Side-chain swaps in a minibinder against a Clostridiaceae ATP cone protein

The target is an ATP cone domain-containing protein from Clostridiaceae.

Target sequence: MKVIKRNGSIYELNVDKLKTSILNSASDINILLTQSDIKLIVNQVFHILNTIDKNNKSRITSTYELRGIIHYVLVKHGFKNVASSYMDIDFRK

Starting minibinder: SREFQELAKLVIATVTEYAPEPGVTSGEILDNAESLAESFKKHPKVHKATLKVIKAVKKNSTGDKVDADALKKDVLQIFAEAAAQ

Predicted structure:
């Protein structure tokens, strides 16, 4: 699974890095996700990405699209506060 | 702007690209759009556009179902208009 960063560089999306990123976002607001919660969230994110890739193999998912999918999955599974923490991006530059 | 274009892609993807997935309800889509609007409160142009997306989700929903094609059309138009400002 490949993702393109804002600077144009491409990286392989890693399950462990995704888990860590979500766990850090939860920890920043003192939320403890169970192992079951994080496994479900990550599995759903990869499921959506794989579905998108099957339907459009000529595109590379951007980091912004990935962040949106993670936000969606978190909200869907009842973690709105973690979703907001994860999406906390300063766009004033 | 480039940042606005990337944020528009994020909102479009989260609302329209996987909103037609089996079992996704209008309530789930609306919850996500409302949470995105809250997440972007500090980004006025995106926030304003996302508030319009919330209205588009309500407009294209009947019960727990959403007309995904109509929603995608409305969301694309919302961001096209926002980019022209």
């Amino acid at each position: 699974m490949k993702v393109i960063k804002r600077n144009g560089s491409i990286y392989e999306l890693n399950v462990d890095k995704l888990k860590t990123s979500i766990l850090n976002s939860a920890s920043d607001i003192n939320i403890l996700l169970t192992q079951s919660d994080i496994k479900l969230i990550v599995n759903q994110v990869f499921h959506i990405l794989n579905t998108i890739d099957k339907n459009n193999k000529s595109r590379i998912t951007s980091t912004y699209e990935l962040r949106g999918i993670i936000h969606y999955v978190l909200v869907k599974h009842g973690f709105k506060n973690v979703a907001s923490s994860y999406m906390d991006i300063d766009f004033r530059k | 702007s480039r940042e606005f274009q990337e944020l528009a892609k994020l909102v479009i993807a989260t609302v329209t690209e996987y909103a037609p997935e089996p079992g996704v309800t209008s309530g789930e889509i609306l919850d996500n759009a409302e949470s995105l609007a809250e997440s972007f409160k500090k980004h006025p142009k995106v926030h304003k556009a996302t508030l319009k997306v919330i209205k588009a989700v309500k407009k294209n929903s009947t019960g727990d179902k959403v007309d995904a094609d109509a929603l995608k059309k409305d969301v694309l138009q919302i961001f096209a208009e926002a980019a022209a400002q």

All structures and binding outcomes here are computational estimates, and none has been measured.

The first design carries T14L, in the binder's first helix, and the predicted verdict is an impaired binder. The threonine lies against target G68, whereas with leucine the binder cannot be placed reliably. A glycine leaves the target's helix backbone exposed for close approach, so there is probably too little room for a longer side chain. T14 stays.

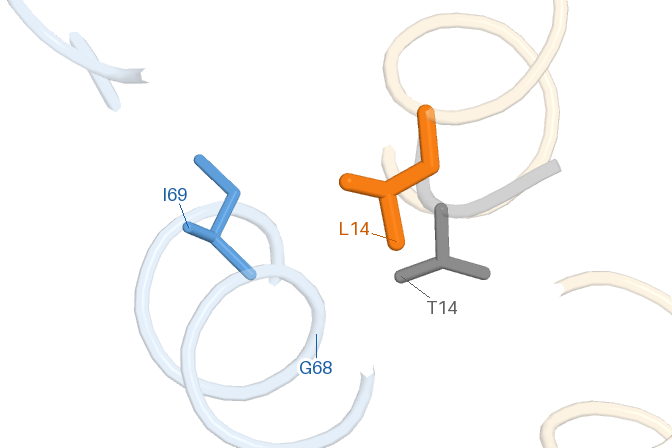
T14L beside target G68 and I69, with the old side chain in gray, the new one in orange and target residues in blue. In every panel, a dashed line is a polar contact in that particular model; the discussion ignores those that don't recur across predictions.

With L36S, in the second helix, modelled binding drops below that of the starting design. The leucine rests on the ring of target H71, and the serine version has no dependable bound structure. A small hydroxyl side chain presumably cannot replace the nonpolar cover that leucine gives the ring, and the swap is set aside.

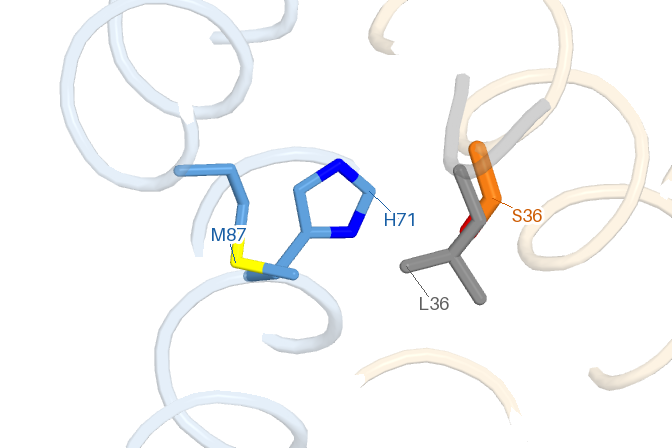
L36S with target H71 and M87.

Once E21L is in the sequence, affinity is expected to be much higher. This position sits in the loop between the binder's first two helices, where glutamate only grazes target T51. Leucine settles against target I52, so the likely gain comes from putting a hydrocarbon side chain, in place of a charge, on a hydrophobic patch. Other contacts shift too: binder K9 and A13 meet target Y64, while binder Y18 leaves target I48. This becomes the best design so far.

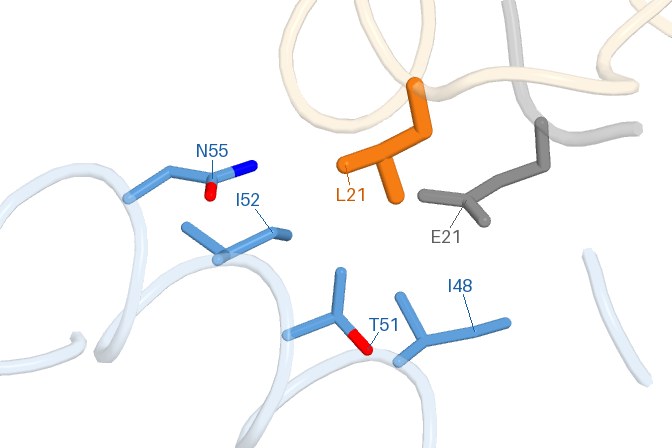
E21L with target I48, T51, I52 and N55.

Added to that design, K9M in the first helix is computed to be unfavorable. Lysine and methionine both lean on target Y64. Farther off, binder L21 gains target T51, while binder E28 and N32 lose packing against target Y72 and V75, respectively. The local contacts do not explain the decline, and K9 is retained.

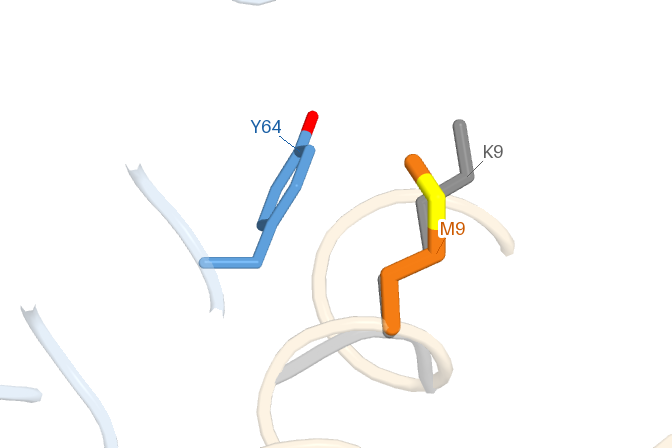
K9M next to target Y64.

For S39K, in the second helix, the prediction is an improved binder. Serine makes a hydrogen bond to target S84. Lysine bonds to that residue's backbone, lays its long side chain along target S84 and M87, and forms a salt bridge with target D88. Its combination of reach and positive charge seems to suit this edge of the site, even though binder N32 loses a hydrogen bond to the backbone of target Y72. The best design so far is now E21L/S39K.

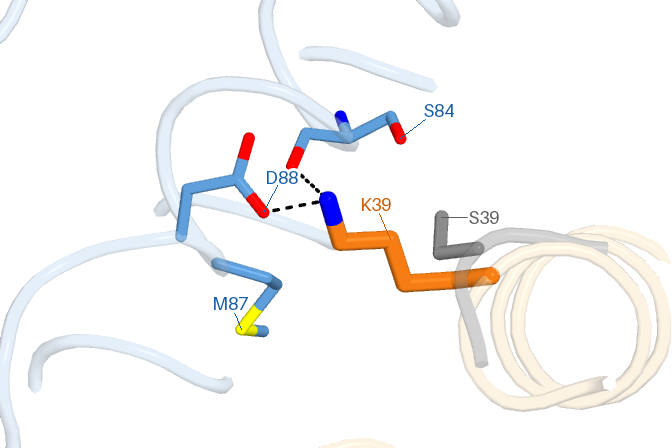
S39K with target S84, M87 and D88.

With S35T, one turn back along the same helix, predicted binding falls sharply. Serine just brushes target H71, V75 and K80, while threonine's extra methyl group brings firmer contact with H71 and V75. Meanwhile binder E17 and Y18 come away from target I69, and E17 from target I52 as well. Added bulk here may disturb the seating of the first helix in this design, so serine stays.

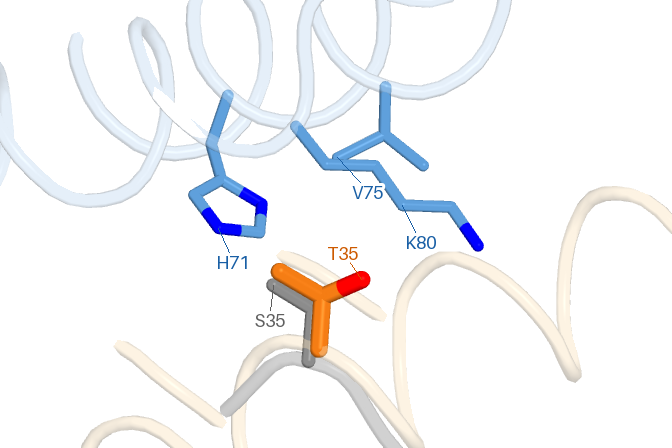
S35T with target H71, V75 and K80.

Once N32V is introduced in the second helix, expected affinity is far lower. Asparagine hydrogen-bonds to target H71 and sits against target Y72, but the valine design yields no trustworthy arrangement of the complex. Valine has no polar group and branches close to the backbone, so it probably loses both the bond and the fit. N32 is kept.

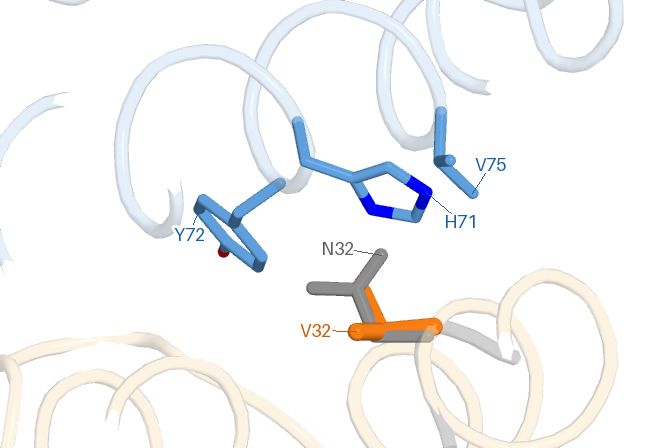
N32V with target H71, Y72 and V75.

L21S, back in the binder's loop, is strongly unfavorable in the prediction. It removes the leucine that covers target I52, and the binder's placement becomes uncertain. Serine is uncharged and still does poorly, which suggests that the benefit of E21L depends on leucine's nonpolar bulk and goes beyond removing an acid.

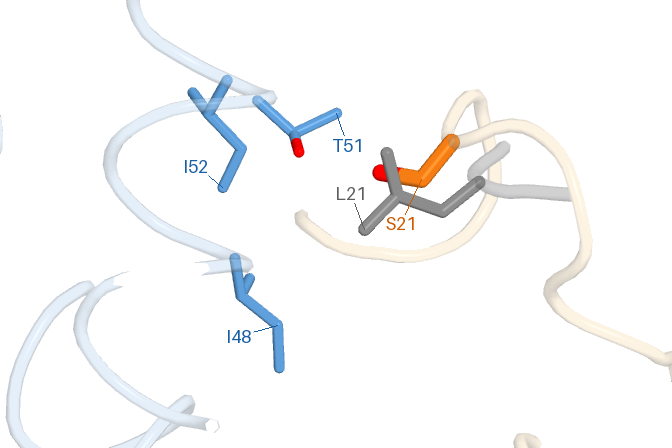
L21S with target I48, T51 and I52.

For L21R, the computed verdict is a badly impaired binder. Again the leucine on target I52 is given up, and no convincing complex emerges. Arginine has ample length but would bring a charged group to a hydrophobic patch. With glutamate, serine and arginine all trailing leucine, this position appears to need a nonpolar side chain, and L21 stays.

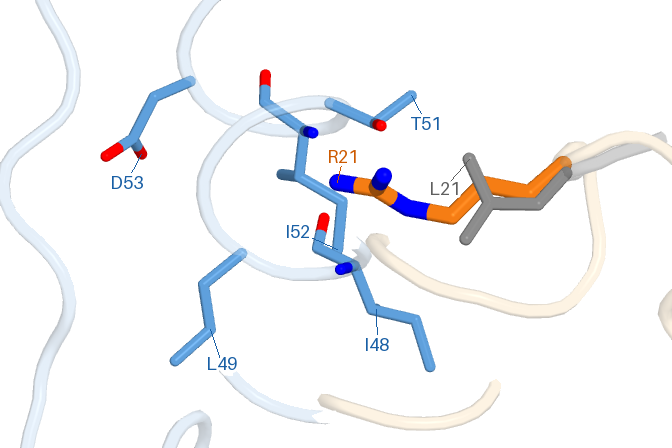
L21R laid onto the earlier design's pose, with target I48, L49, T51, I52 and D53.

With R2W, at the start of the first helix, modelled binding holds about steady. Arginine has no consistent partner on the target in this design, whereas tryptophan reaches target F91. An aromatic pairing looks attractive, but at the tip of the helix it may be too exposed or mobile to add much. The swap is not carried forward.

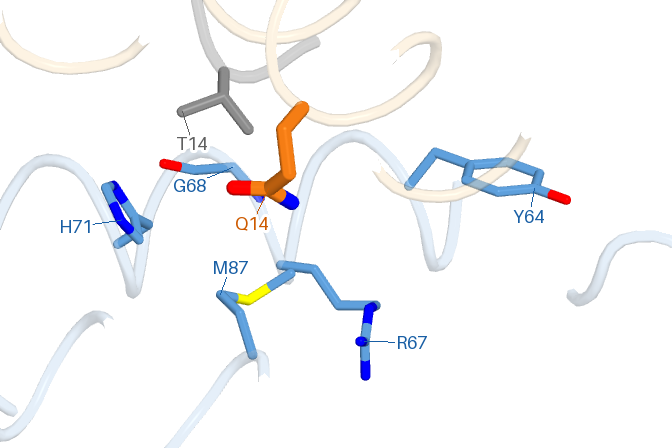
T14Q with target Y64, R67, G68, H71 and M87.

That ordering of swaps includes T14Q just ahead of R2W, and once T14Q is in the sequence, predicted affinity is far lower than for E21L/S39K. Threonine by now touches target G68 and H71, and glutamine leaves the binding mode unresolved. Leucine and glutamine differ in polarity but are both longer than threonine, which points to limited space. T14 stays.

S35D, in the second helix, is computed to be strongly unfavorable. Serine sits lightly among target H71, V75 and K80, and the aspartate design cannot be positioned with any certainty. One might expect an acid to pair with that lysine, but a larger, charged group beside the valine may be costly to fit and to strip of water. Serine is retained.

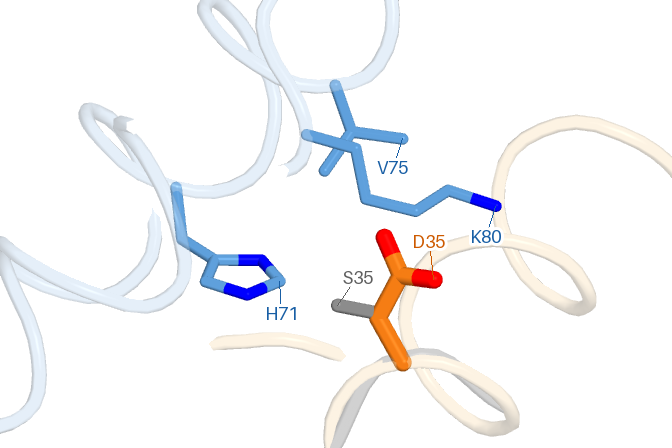
S35D laid onto the earlier design's pose, with target H71, V75 and K80.

R2W, which follows these two swaps on the same E21L/S39K background, makes a useful contrast. Its roughly unchanged predicted binding suggests that the rim of the interface tolerates added bulk that positions near the middle do not.

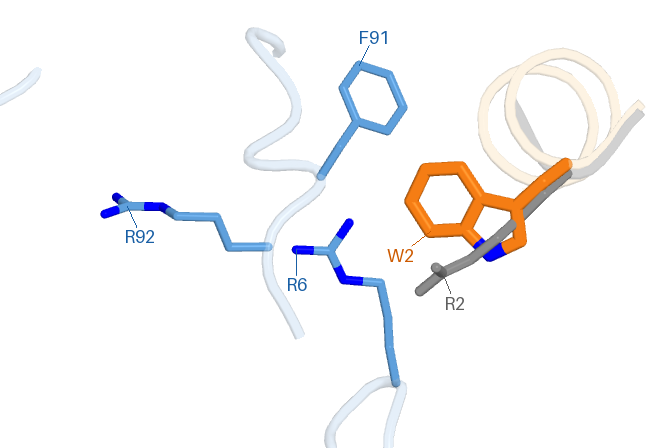
R2W with target R6, F91 and R92.

For E28Q, in the second helix, the prediction is a much weaker binder. Glutamate lies against target Y72, hydrogen-bonds to it and makes a salt bridge with target K76. The glutamine design has no reliable bound structure. Because glutamine keeps nearly the same shape and can still form hydrogen bonds, the missing negative charge is the likeliest cause. E28 stays.

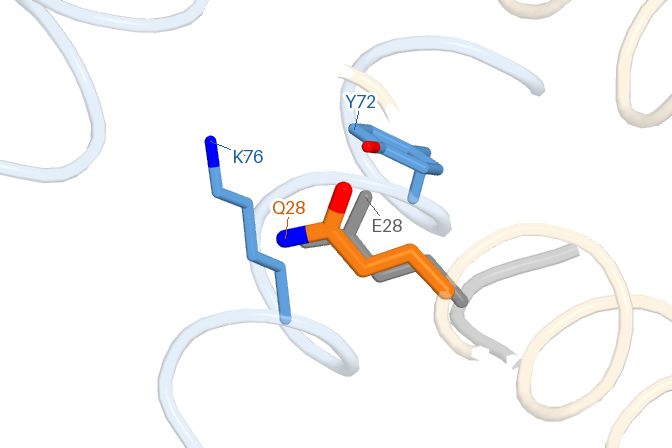
E28Q with target Y72 and K76.

With L10Y, in the first helix, computed binding drops steeply. Leucine nestles among target Y64, R67, M87 and F91, and with tyrosine no well-defined complex is found. Despite the aromatic neighbors, a rigid ring with a hydroxyl tip is probably too long or too polar for this pocket. Leucine is kept.

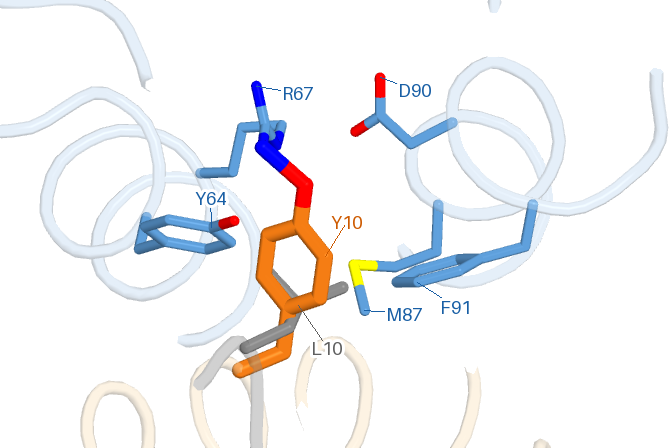
L10Y with target Y64, R67, M87, D90 and F91.

Once E28R is in place, affinity is expected to be far lower. The acid that engages target Y72 and K76 becomes a base that would tend to repel the lysine, and the binder's position is again in doubt. Together with E28Q, this argues for a negative charge here. The best design so far remains E21L/S39K.

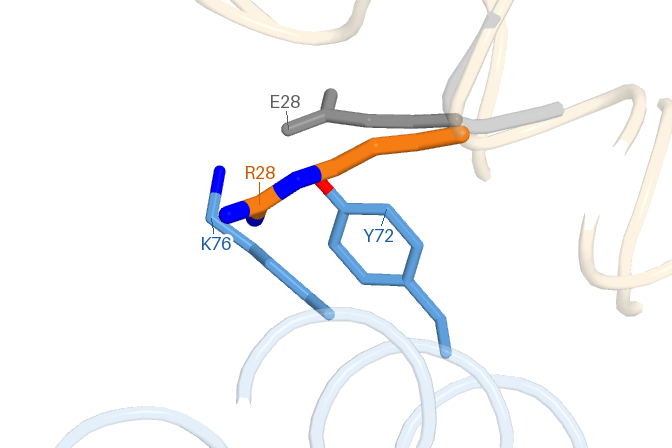
E28R laid onto the earlier design's pose, with target Y72 and K76.

Y18I, near the end of the first helix, is predicted to be favorable. Tyrosine touches target I69 and Y72, while isoleucine keeps only Y72. Around it, binder L21 gains target I48, binder V24 meets target Y72, and binder N32 recovers its hydrogen bond to that tyrosine's backbone, although binder T14 and E17 give up some packing. The smaller side chain may let the loop and second helix settle more snugly. E21L/S39K/Y18I is carried forward.

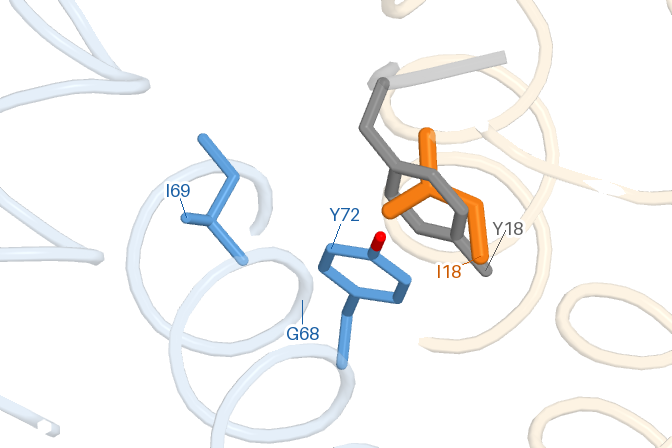
Y18I with target G68, I69 and Y72.

For S35T on this new background, the modelled verdict is a roughly equivalent binder. Serine now hydrogen-bonds to target H71 and touches target K80. Threonine trades these for simple packing against H71, and binder N32 picks up target V75. The same swap is very costly alongside binder Y18, so its effect seems to depend on how the rest of the binder is seated. With nothing clearly gained, serine stays.

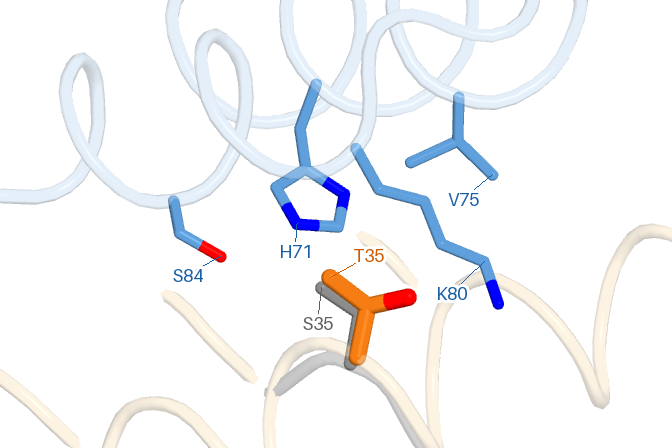
S35T with target H71, V75, K80 and S84.

With E17T, in the first helix, predicted binding rises. Glutamate forms a salt bridge with target R59 but also presses against the like-charged target E65. Threonine gives up both and rests on target I69. Relief from repulsion, together with a small nonpolar contact, plausibly outweighs the lost salt bridge, and the swap is kept.

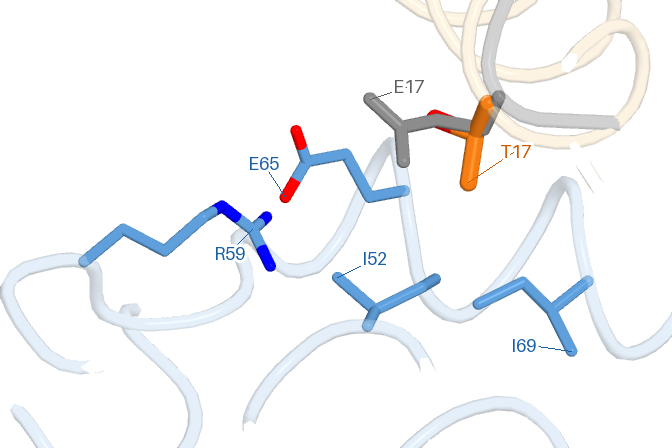
E17T with target I52, R59, E65 and I69.

The best design overall is E17T/Y18I/E21L/S39K. It has a confidently modelled interface and is predicted to bind far better than the starting design.

Its sequence: SREFQELAKLVIATVTTIAPLPGVTSGEILDNAESLAEKFKKHPKVHKATLKVIKAVKKNSTGDKVDADALKKDVLQIFAEAAAQ

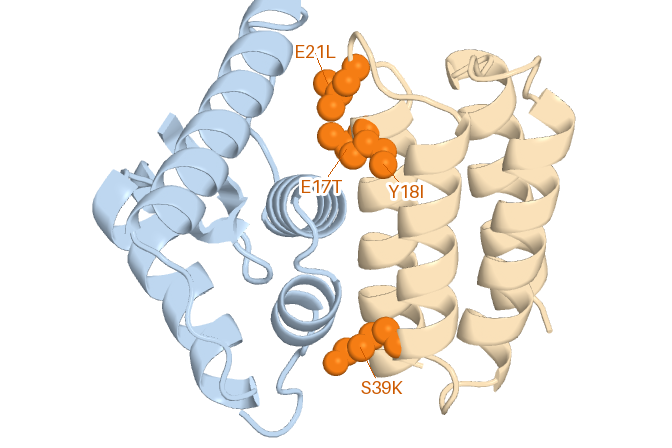
The whole final complex, with the target in pale blue, the binder in pale orange and the side chains of E17T/Y18I/E21L/S39K as orange spheres.

Against this target, the predictions favor compact, largely nonpolar side chains along the binder's first helix and loop. Binder L10 fits among target Y64, R67 and M87, a short T14 lies over target G68, a neutral T17 meets target I69, and I18 rests on target Y72. The largest predicted gain comes from leucine at binder position 21, which ends up covering target I48 and I52.

Along the second helix, they favor matched polar groups around binder L36, which lies on target H71 and M87. Binder N32 and S35 hydrogen-bond to target H71, and salt bridges flank them, from binder E28 to target K76 and from binder K39 to target D88. The swaps to avoid on the binder are larger side chains at 10 and 14, polar or charged ones at 21, loss of the acid at 28, methionine at 9, valine at 32, aspartate at 35 and serine at 36. An added contact alone, as at positions 2 and 35, does not ensure better predicted binding.